Q: The target is an NPCBM/NEW2 domain-containing protein from Streptomyces, possibly a single domain of it.

Target: MACGQGPSAGTHALSDLTWTSAANGWGPVERDRSNGEQAAGDGKTLTIGGTTYPKGLGTHAASTVTYYLGGTCTAFKASVGVDDEVGAKGSVDFQVYRDGALATDSGKVTGADAAKAISADVSGANELKLVVTDSGDGVDYDHADWAAPQLTCS

Starting minibinder: QSEMERFERLYQELEQYAEEKGFPFLSNGFSEFMRERNPGMTLEQLREAQARFNQQYQQYQQYQKRRAA

Predicted structure:
């Protein structure tokens, strides 16, 4: 599909959509699986604070995943956290950008924290960018999940 | 080719390090591994090393495919 068309009307799990670009701190960004190691598909079921999620993006800080929205989406939401596969360690920030402007910042989230709900109004936006940072205290253990990430389009 | 042979050795050393130290993921032991090789690495230097490692691994996968063909 040529650039210029956003997602169809409806609610989409982000892992079902094609991103325009992705960069990850360790191996590839995983669809519906945790980060795991360097190979695609080597992650496990997304688990944050003991809750499992069938849909999501498994990342490792620092990571950036970008989607083209085409101006016809309205809302983004997700549950975010460090995947239980690394225990109580790891600390990251989850940030959501629309058209280059910061819309939502989770603040620091650690492996010991329960999943945190975040959302962003993306009405009229052409680009959605999901960023995970290492929160400034290390590069290890930062297996970060965007769980149940939902984009609503019209 | 010698760049990928050097990376192959580094990767194998990290695997051995993780096994010996009991890290279930190579990424969990990466900072400690790198600092043993280069004491005093800053967080920014570790970020750069991690990024280079990830990029080199992608090149290494292609190198391995060529060798296996």
């Amino acid at each position: 599909m040529a650039c210029g068309q956003g997602p169809s009307a409806g609610t989409h799990a982000l892992s079902d959509l094609t991103w325009t670009s992705a960069a990850n701190g360790w191996g590839p960004v995983e669809r519906d699986r945790s980060n795991g190691e360097q190979a695609a598909g080597d992650g496990k079921t997304l688990t944050i604070g003991g809750t499992t999620y069938p849909k999501g993006l498994g990342t490792h800080a620092a990571s950036t995943v970008t989607y083209y929205l085409g101006g016809t989406c309205t809302a983004f939401k997700a549950s975010v956290g460090v995947d239980d596969e690394v225990g109580a360690k790891g600390s990251v920030d989850f940030q959501v950008y629309r058209d280059g402007a910061l819309a939502t910042d989770s603040g620091k989230v650690t492996g010991a924290d329960a999943a945190k709900a975040i959302s962003a109004d993306v009405s009229g936006a052409n680009e959605l960018k999901l960023v995970v940072t290492d929160s400034g205290d290390g590069v290890d253990y930062d297996h970060a999940d965007w769980a149940a990430p939902q984009l609503t389009c019209s | 080719q010698s760049e990928m042979e050097r990376f192959e050795r580094l990767y194998q050393e990290l695997e051995q390090y993780a096994e010996e130290k009991g890290f279930p993921f190579l990424s969990n032991g990466f900072s400690e591994f790198m600092r043993e090789r280069n004491p005093g690495m800053t967080l920014e230097q570790l970020r750069e090393a991690q990024a280079r490692f990830n990029q080199q691994y992608q090149q290494y996968q292609q190198y391995q495919k060529r060798r296996a063909a």

How does the binder sit?

A: All structures and binding effects here are computed estimates, untested by experiment. The binder's three helices converge on the target's Trp26. Helix 2 and the preceding loop also meet the target's Glu37, Asp140, Tyr141 and His143, while helix 3 lies along its loop from Asp134 to Val139. This design is the initial baseline.

Q: What does L14W do to the binder?

A: Leu14, in helix 1, packs against the target's Trp26. The mutant is predicted to bind more weakly and has no reliable pose. The bulky indole may not fit there.

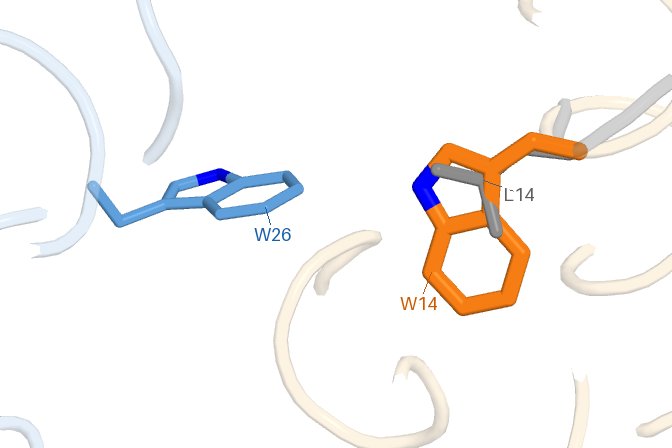
L14W beside the target's Trp26, with the old side chain gray, the new one orange and target residues blue. The close-ups each come from a single predicted structure, whose polar contacts are dashed; the text follows the consensus of the predictions, so the two can differ.

Q: And R47Y?

A: Arg47, in helix 3, forms a salt bridge with the target's Asp134 and touches its Val139. This mutation is predicted to be damaging. Tyrosine rests on the target's Ala62 and Val139, but the bridge disappears, as do contacts from the binder's Leu46 and Gln50 to Val139. The positive charge probably helps anchor this helix.

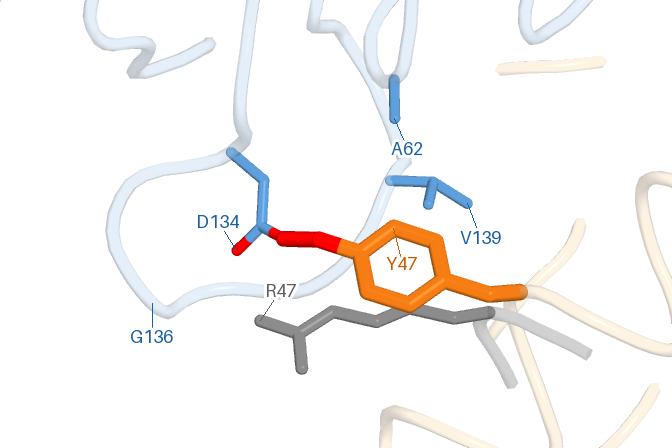
R47Y with the target's Ala62, Asp134 and Val139.

Q: What about F25M/F30M?

A: The loop residue Phe25 covers the target's Gly36, Glu37, Glu85, Val86 and His143, while Phe30, in helix 2, meets its Trp26. The pair is inferior by the score. Met25 loses Gly36 and Val86; Met30 keeps Trp26 and adds a backbone hydrogen bond to the target's Asp140. Rigid rings may fit better than flexible methionines, though neither mutation is isolated.

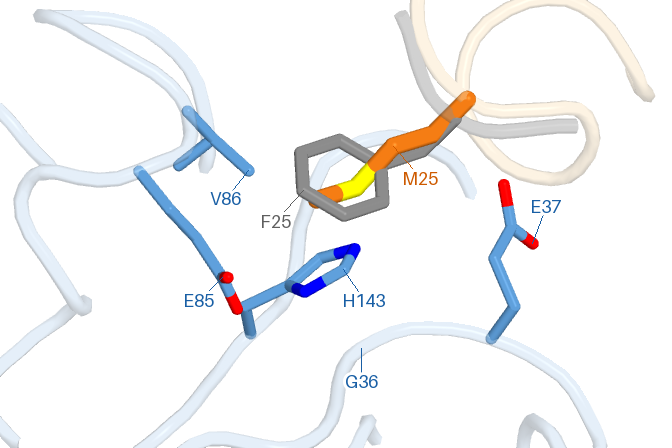
F25M with the target's Glu37, Glu85, Val86 and His143.

Q: How does Y57K fare?

A: Tyr57, in helix 3, leans on the target's Gln38. The mutation is predicted to be tolerated, scoring about the same, and the baseline stays. Lysine keeps that contact, suggesting that a ring is optional.

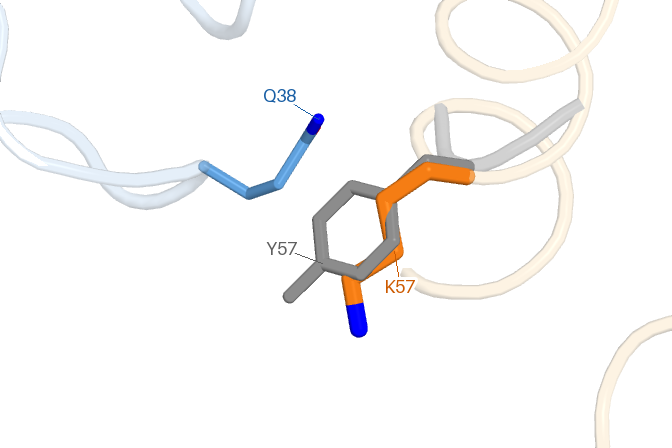
Y57K beside the target's Gln38.

Q: What happens with L43P?

A: Leu43, early in helix 3, rests on the target's Gly136 and Gly138. Binding is predicted to be weaker. Proline only grazes the target's Asp137, and the binder's Leu46 and Gln50 each lose a contact with the target's Val139. In this background, the helix may sit less snugly.

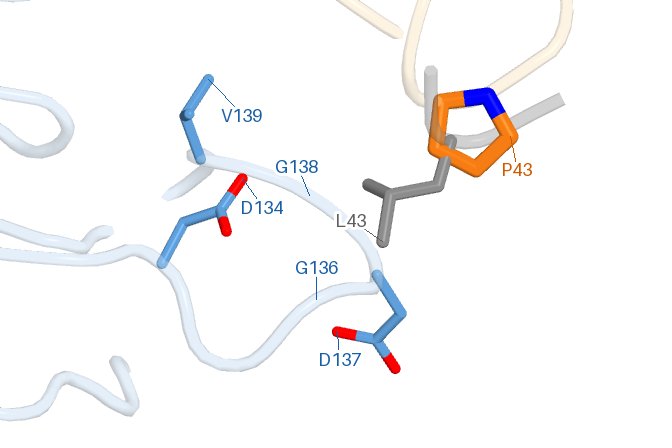
L43P along the target's loop from Asp134 to Val139.

Q: And N54Q?

A: Asn54, in helix 3, touches the target's Trp26 and hydrogen-bonds to the backbone of its Asn24 and Gly27. This mutant is predicted to bind more tightly and becomes the baseline. Glutamine keeps Trp26 and Gly27 but trades Asn24 for a hydrogen bond to the target's Gln38. Its extra reach may outweigh some packing lost by the binder's Phe25 and Gln50.

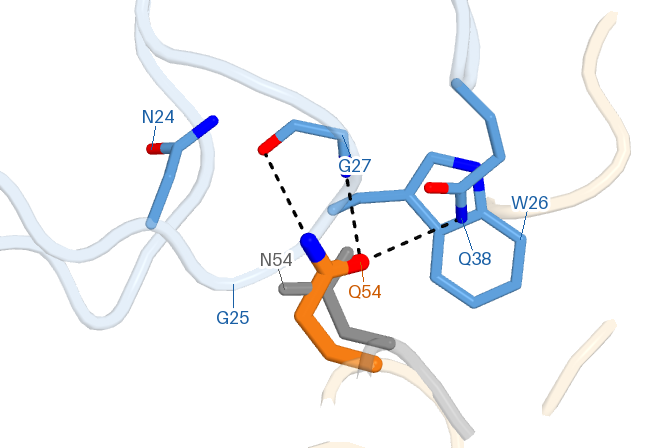
N54Q among the target's Asn24, Trp26, Gly27 and Gln38.

Q: What does P24R/N28D/L43P do?

A: The loop residue Pro24 skims the target's Glu37, Asn28 in helix 2 meets its Tyr141 and hydrogen-bonds to its His143, and Leu43 rests on its Gly136 and Gly138. The combination is superior by the score, so all three carry forward.

Asp28 keeps both partners and now also packs against His143, Pro43 settles on the target's Asp137, and the binder's Arg35 gains a salt bridge to the target's Asp140. These gains may offset Arg24 lying near the target's like-charged Lys44. No single mutation earns the credit, and L43P alone scored worse earlier, so context seems to matter.

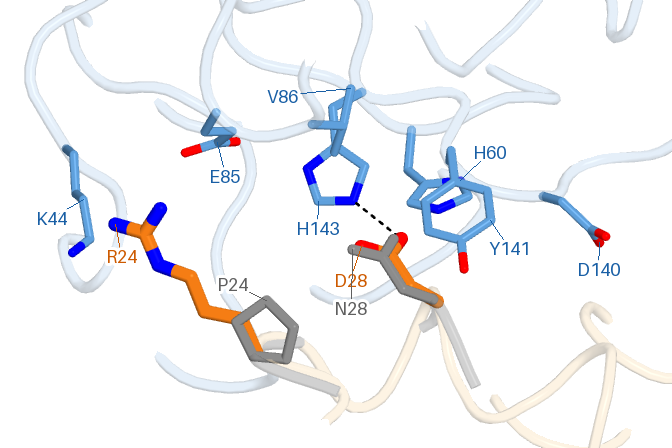
N28D and P24R with the target's Lys44, Tyr141 and His143.

Q: What about F25S/S31K/Q54L?

A: Phe25 lies against the target's Glu85 and His143, Ser31 in helix 2 hydrogen-bonds to its Asp140, and Gln54 bonds to its Gly27 and Gln38. The mutant is predicted to bind far more weakly, with no dependable pose. Losing a ring and polar contacts together could explain this, but their shares are unknown.

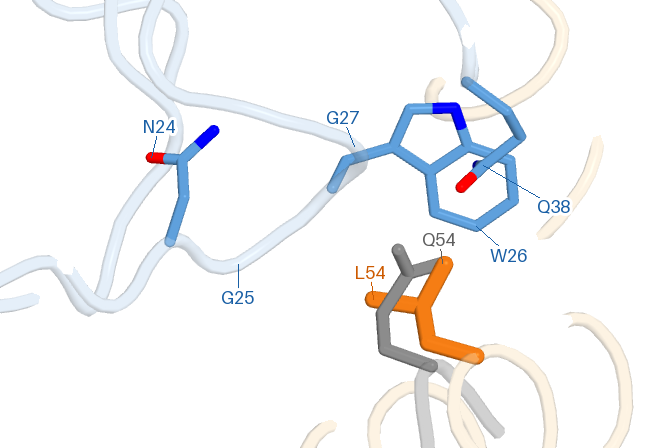
Q54L with the target's Trp26, Gly27 and Gln38.

Q: How does L26M/D28T/P43A compare?

A: Leu26, in helix 2, touches the target's Trp26 and makes a backbone hydrogen bond to its Glu37. Asp28 engages the target's Tyr141 and His143, and Pro43 its Asp137. The set is predicted to be severely damaging. Met26 preserves its contacts, but Ala43 hardly reaches the target, Thr28 keeps only Tyr141, and the binder's Ser27 switches its hydrogen bond from the target's His143 to His60. Releasing His143 at both positions is a plausible cause.

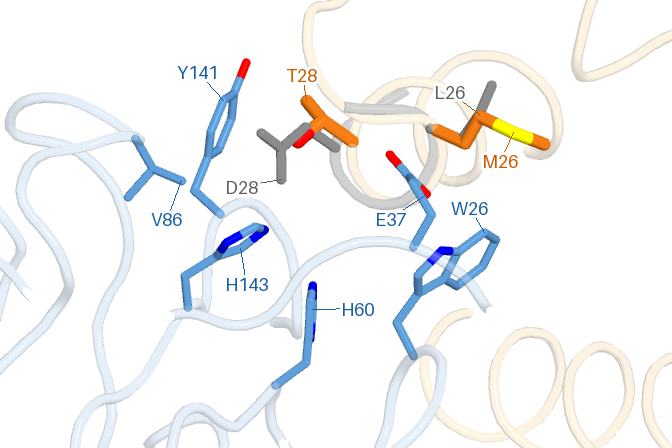
L26M and D28T with the target's Trp26, Glu37, Tyr141 and His143.

Q: And G29A/M41L?

A: Neither Gly29, in helix 2, nor Met41, in a loop, steadily touches the target. The pair is predicted to be advantageous and joins the baseline. The new residues also lack steady contacts, but the binder's Glu32 gains a hydrogen bond to the target's Tyr141. Its Ser31 and Leu46 now pack against the target's Asp140, with Ser31 giving up its hydrogen bond. Alanine favors helices more than glycine does, so the benefit may come through the fold, though Leu41 could contribute.

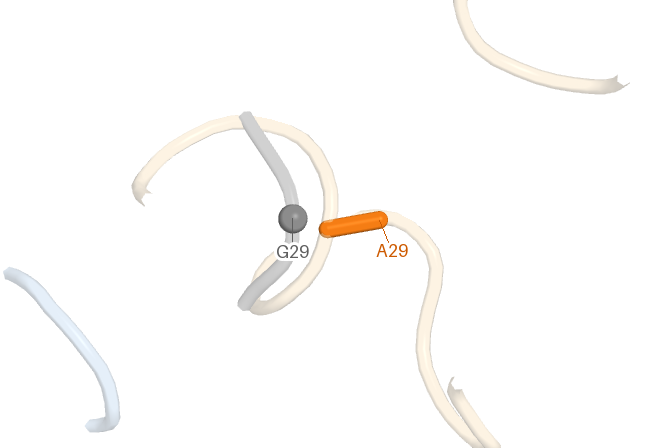
G29A, with no target residue close enough to draw.

Q: What does Q54L do alone?

A: Gln54 packs against the target's Trp26 and hydrogen-bonds to its Gln38. The mutant is far inferior by the score. Leucine merely brushes the target's Asn24, Gly25, Gly27 and Gln38. Asparagine and glutamine both form hydrogen bonds here, so the site appears to need a polar tip.

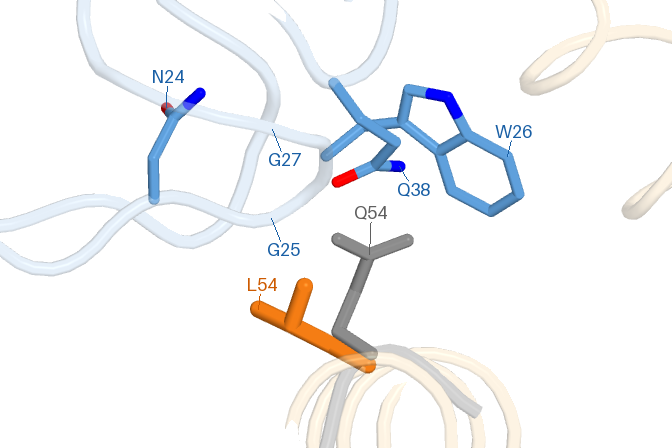
Q54L among the target's Asn24, Gly25, Trp26, Gly27 and Gln38.

Q: What happens with S27E/Q50Y/Y57F?

A: Ser27, in helix 2, touches the target's Trp26 and hydrogen-bonds to its His143. Gln50, in helix 3, bonds to the backbone of the target's Gly25 and Ala61 and meets its Trp26 and Val139, while Tyr57 leans on its Gln38. Much weaker binding is predicted, and no convincing pose emerges. Since position 57 accepted lysine, crowding at 27 or 50 seems likelier to be responsible.

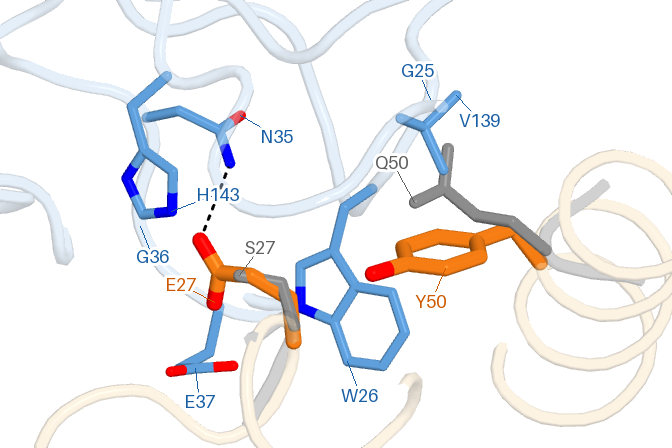
S27E and Q50Y with the target's Gly25, Trp26, Val139 and His143.

Q: And F25H/S27H/L46E?

A: Phe25 and Ser27 both contact the target's His143, and Leu46, in helix 3, lies against its Val139 and Asp140. These mutations are predicted to be highly damaging, leaving the pose uncertain. Histidine may crowd position 27, and Glu46 could repel Asp140, but the effects cannot be separated.

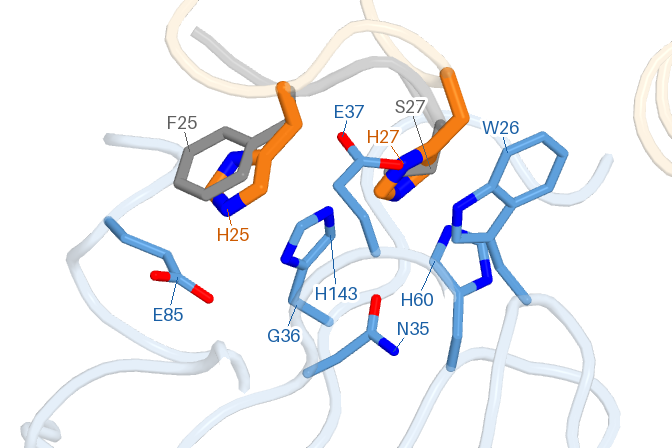
S27H and F25H with the target's Trp26, Glu85 and His143.

Q: How does Q1E/Y11F fare?

A: Neither the terminal Gln1 nor Tyr11, in helix 1, has a steady target contact. The score is essentially unchanged, and the pair is not kept. Both replacements likewise stay clear of the target, which probably explains the indifference.

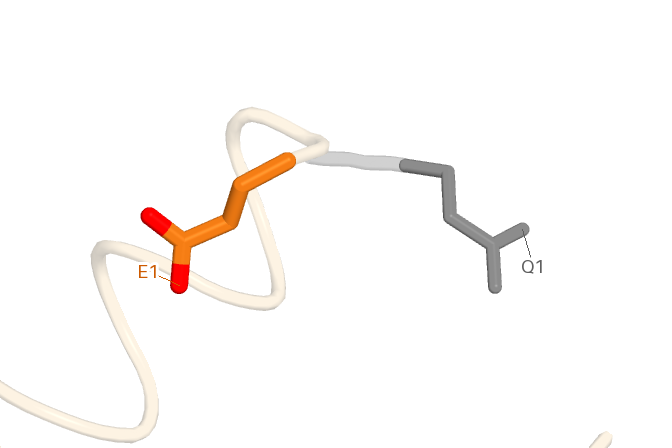
Q1E, with the old binder laid onto the new pose and no target residue close enough to draw.

Q: What about S27Y/D28Y/R47K?

A: Ser27 and Asp28 hydrogen-bond to the target's His143, and Arg47 pairs with its Asp134. By the score this mutant is greatly inferior, and its placement is unreliable. Lysine retains the charge, so two bulky rings near His143 are the stronger suspects, although R47K is not cleared.

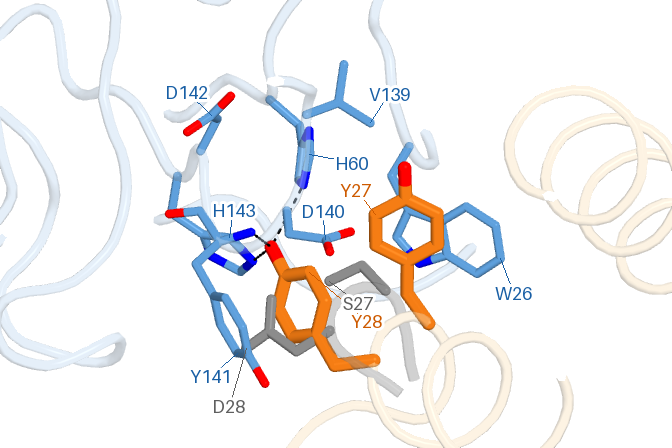
D28Y and S27Y with the target's Trp26, Tyr141 and His143.

Q: And D28I/P43A?

A: Asp28 touches the target's Tyr141 and bonds to its His143, while Pro43 rests on its Asp137. The mutant is predicted to bind much more weakly. Ala43 keeps its contact, and Ile28 meets the target's Val86 and Tyr141 but cannot hydrogen-bond to His143. That loss echoes Thr28, yet both mutants also carry P43A, so the cause remains open.

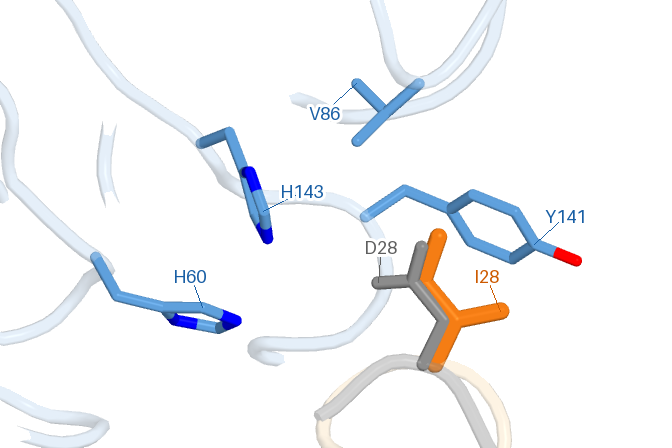
D28I with the target's Val86, Tyr141 and His143.

Q: Which design is best overall?

A: It is the baseline carrying P24R/N28D/G29A/M41L/L43P/N54Q, which is far superior to the start by the score and has a confidently predicted interface.

Final minibinder: QSEMERFERLYQELEQYAEEKGFRFLSDAFSEFMRERNPGLTPEQLREAQARFQQQYQQYQQYQKRRAA

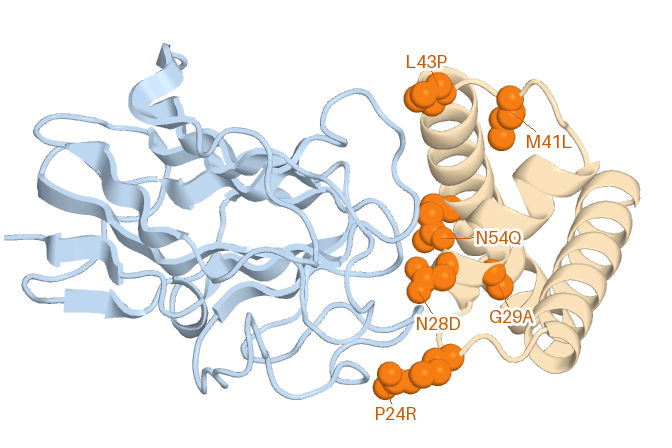
The final complex, with the target pale blue, the binder pale orange and side chains differing from the start as orange spheres.

Q: What does this target want from a binder?

A: The predictions favor surrounding the target's Trp26 with the binder's Leu26, Phe30 and Phe53, and reaching nearby polar groups with Gln50 and Gln54. At the target's His143, they favor the binder's Phe25 ring and compact hydrogen-bonding residues, Ser27 and Asp28. Along the target's acidic loop, the binder's Arg47 pairs with Asp134 and Arg35 with Asp140, while nonpolar Leu46 covers Val139. Ala29 and Leu41 may support the fold, and position 57 appears permissive.

Single mutations argue against tryptophan at binder position 14, tyrosine at 47 and leucine at 54, while proline at 43 is favored only in combination. Less certainly, the predictions discourage bulk at 27 and 50, an acid at 46, and losing the hydrogen bonds to the target's His143.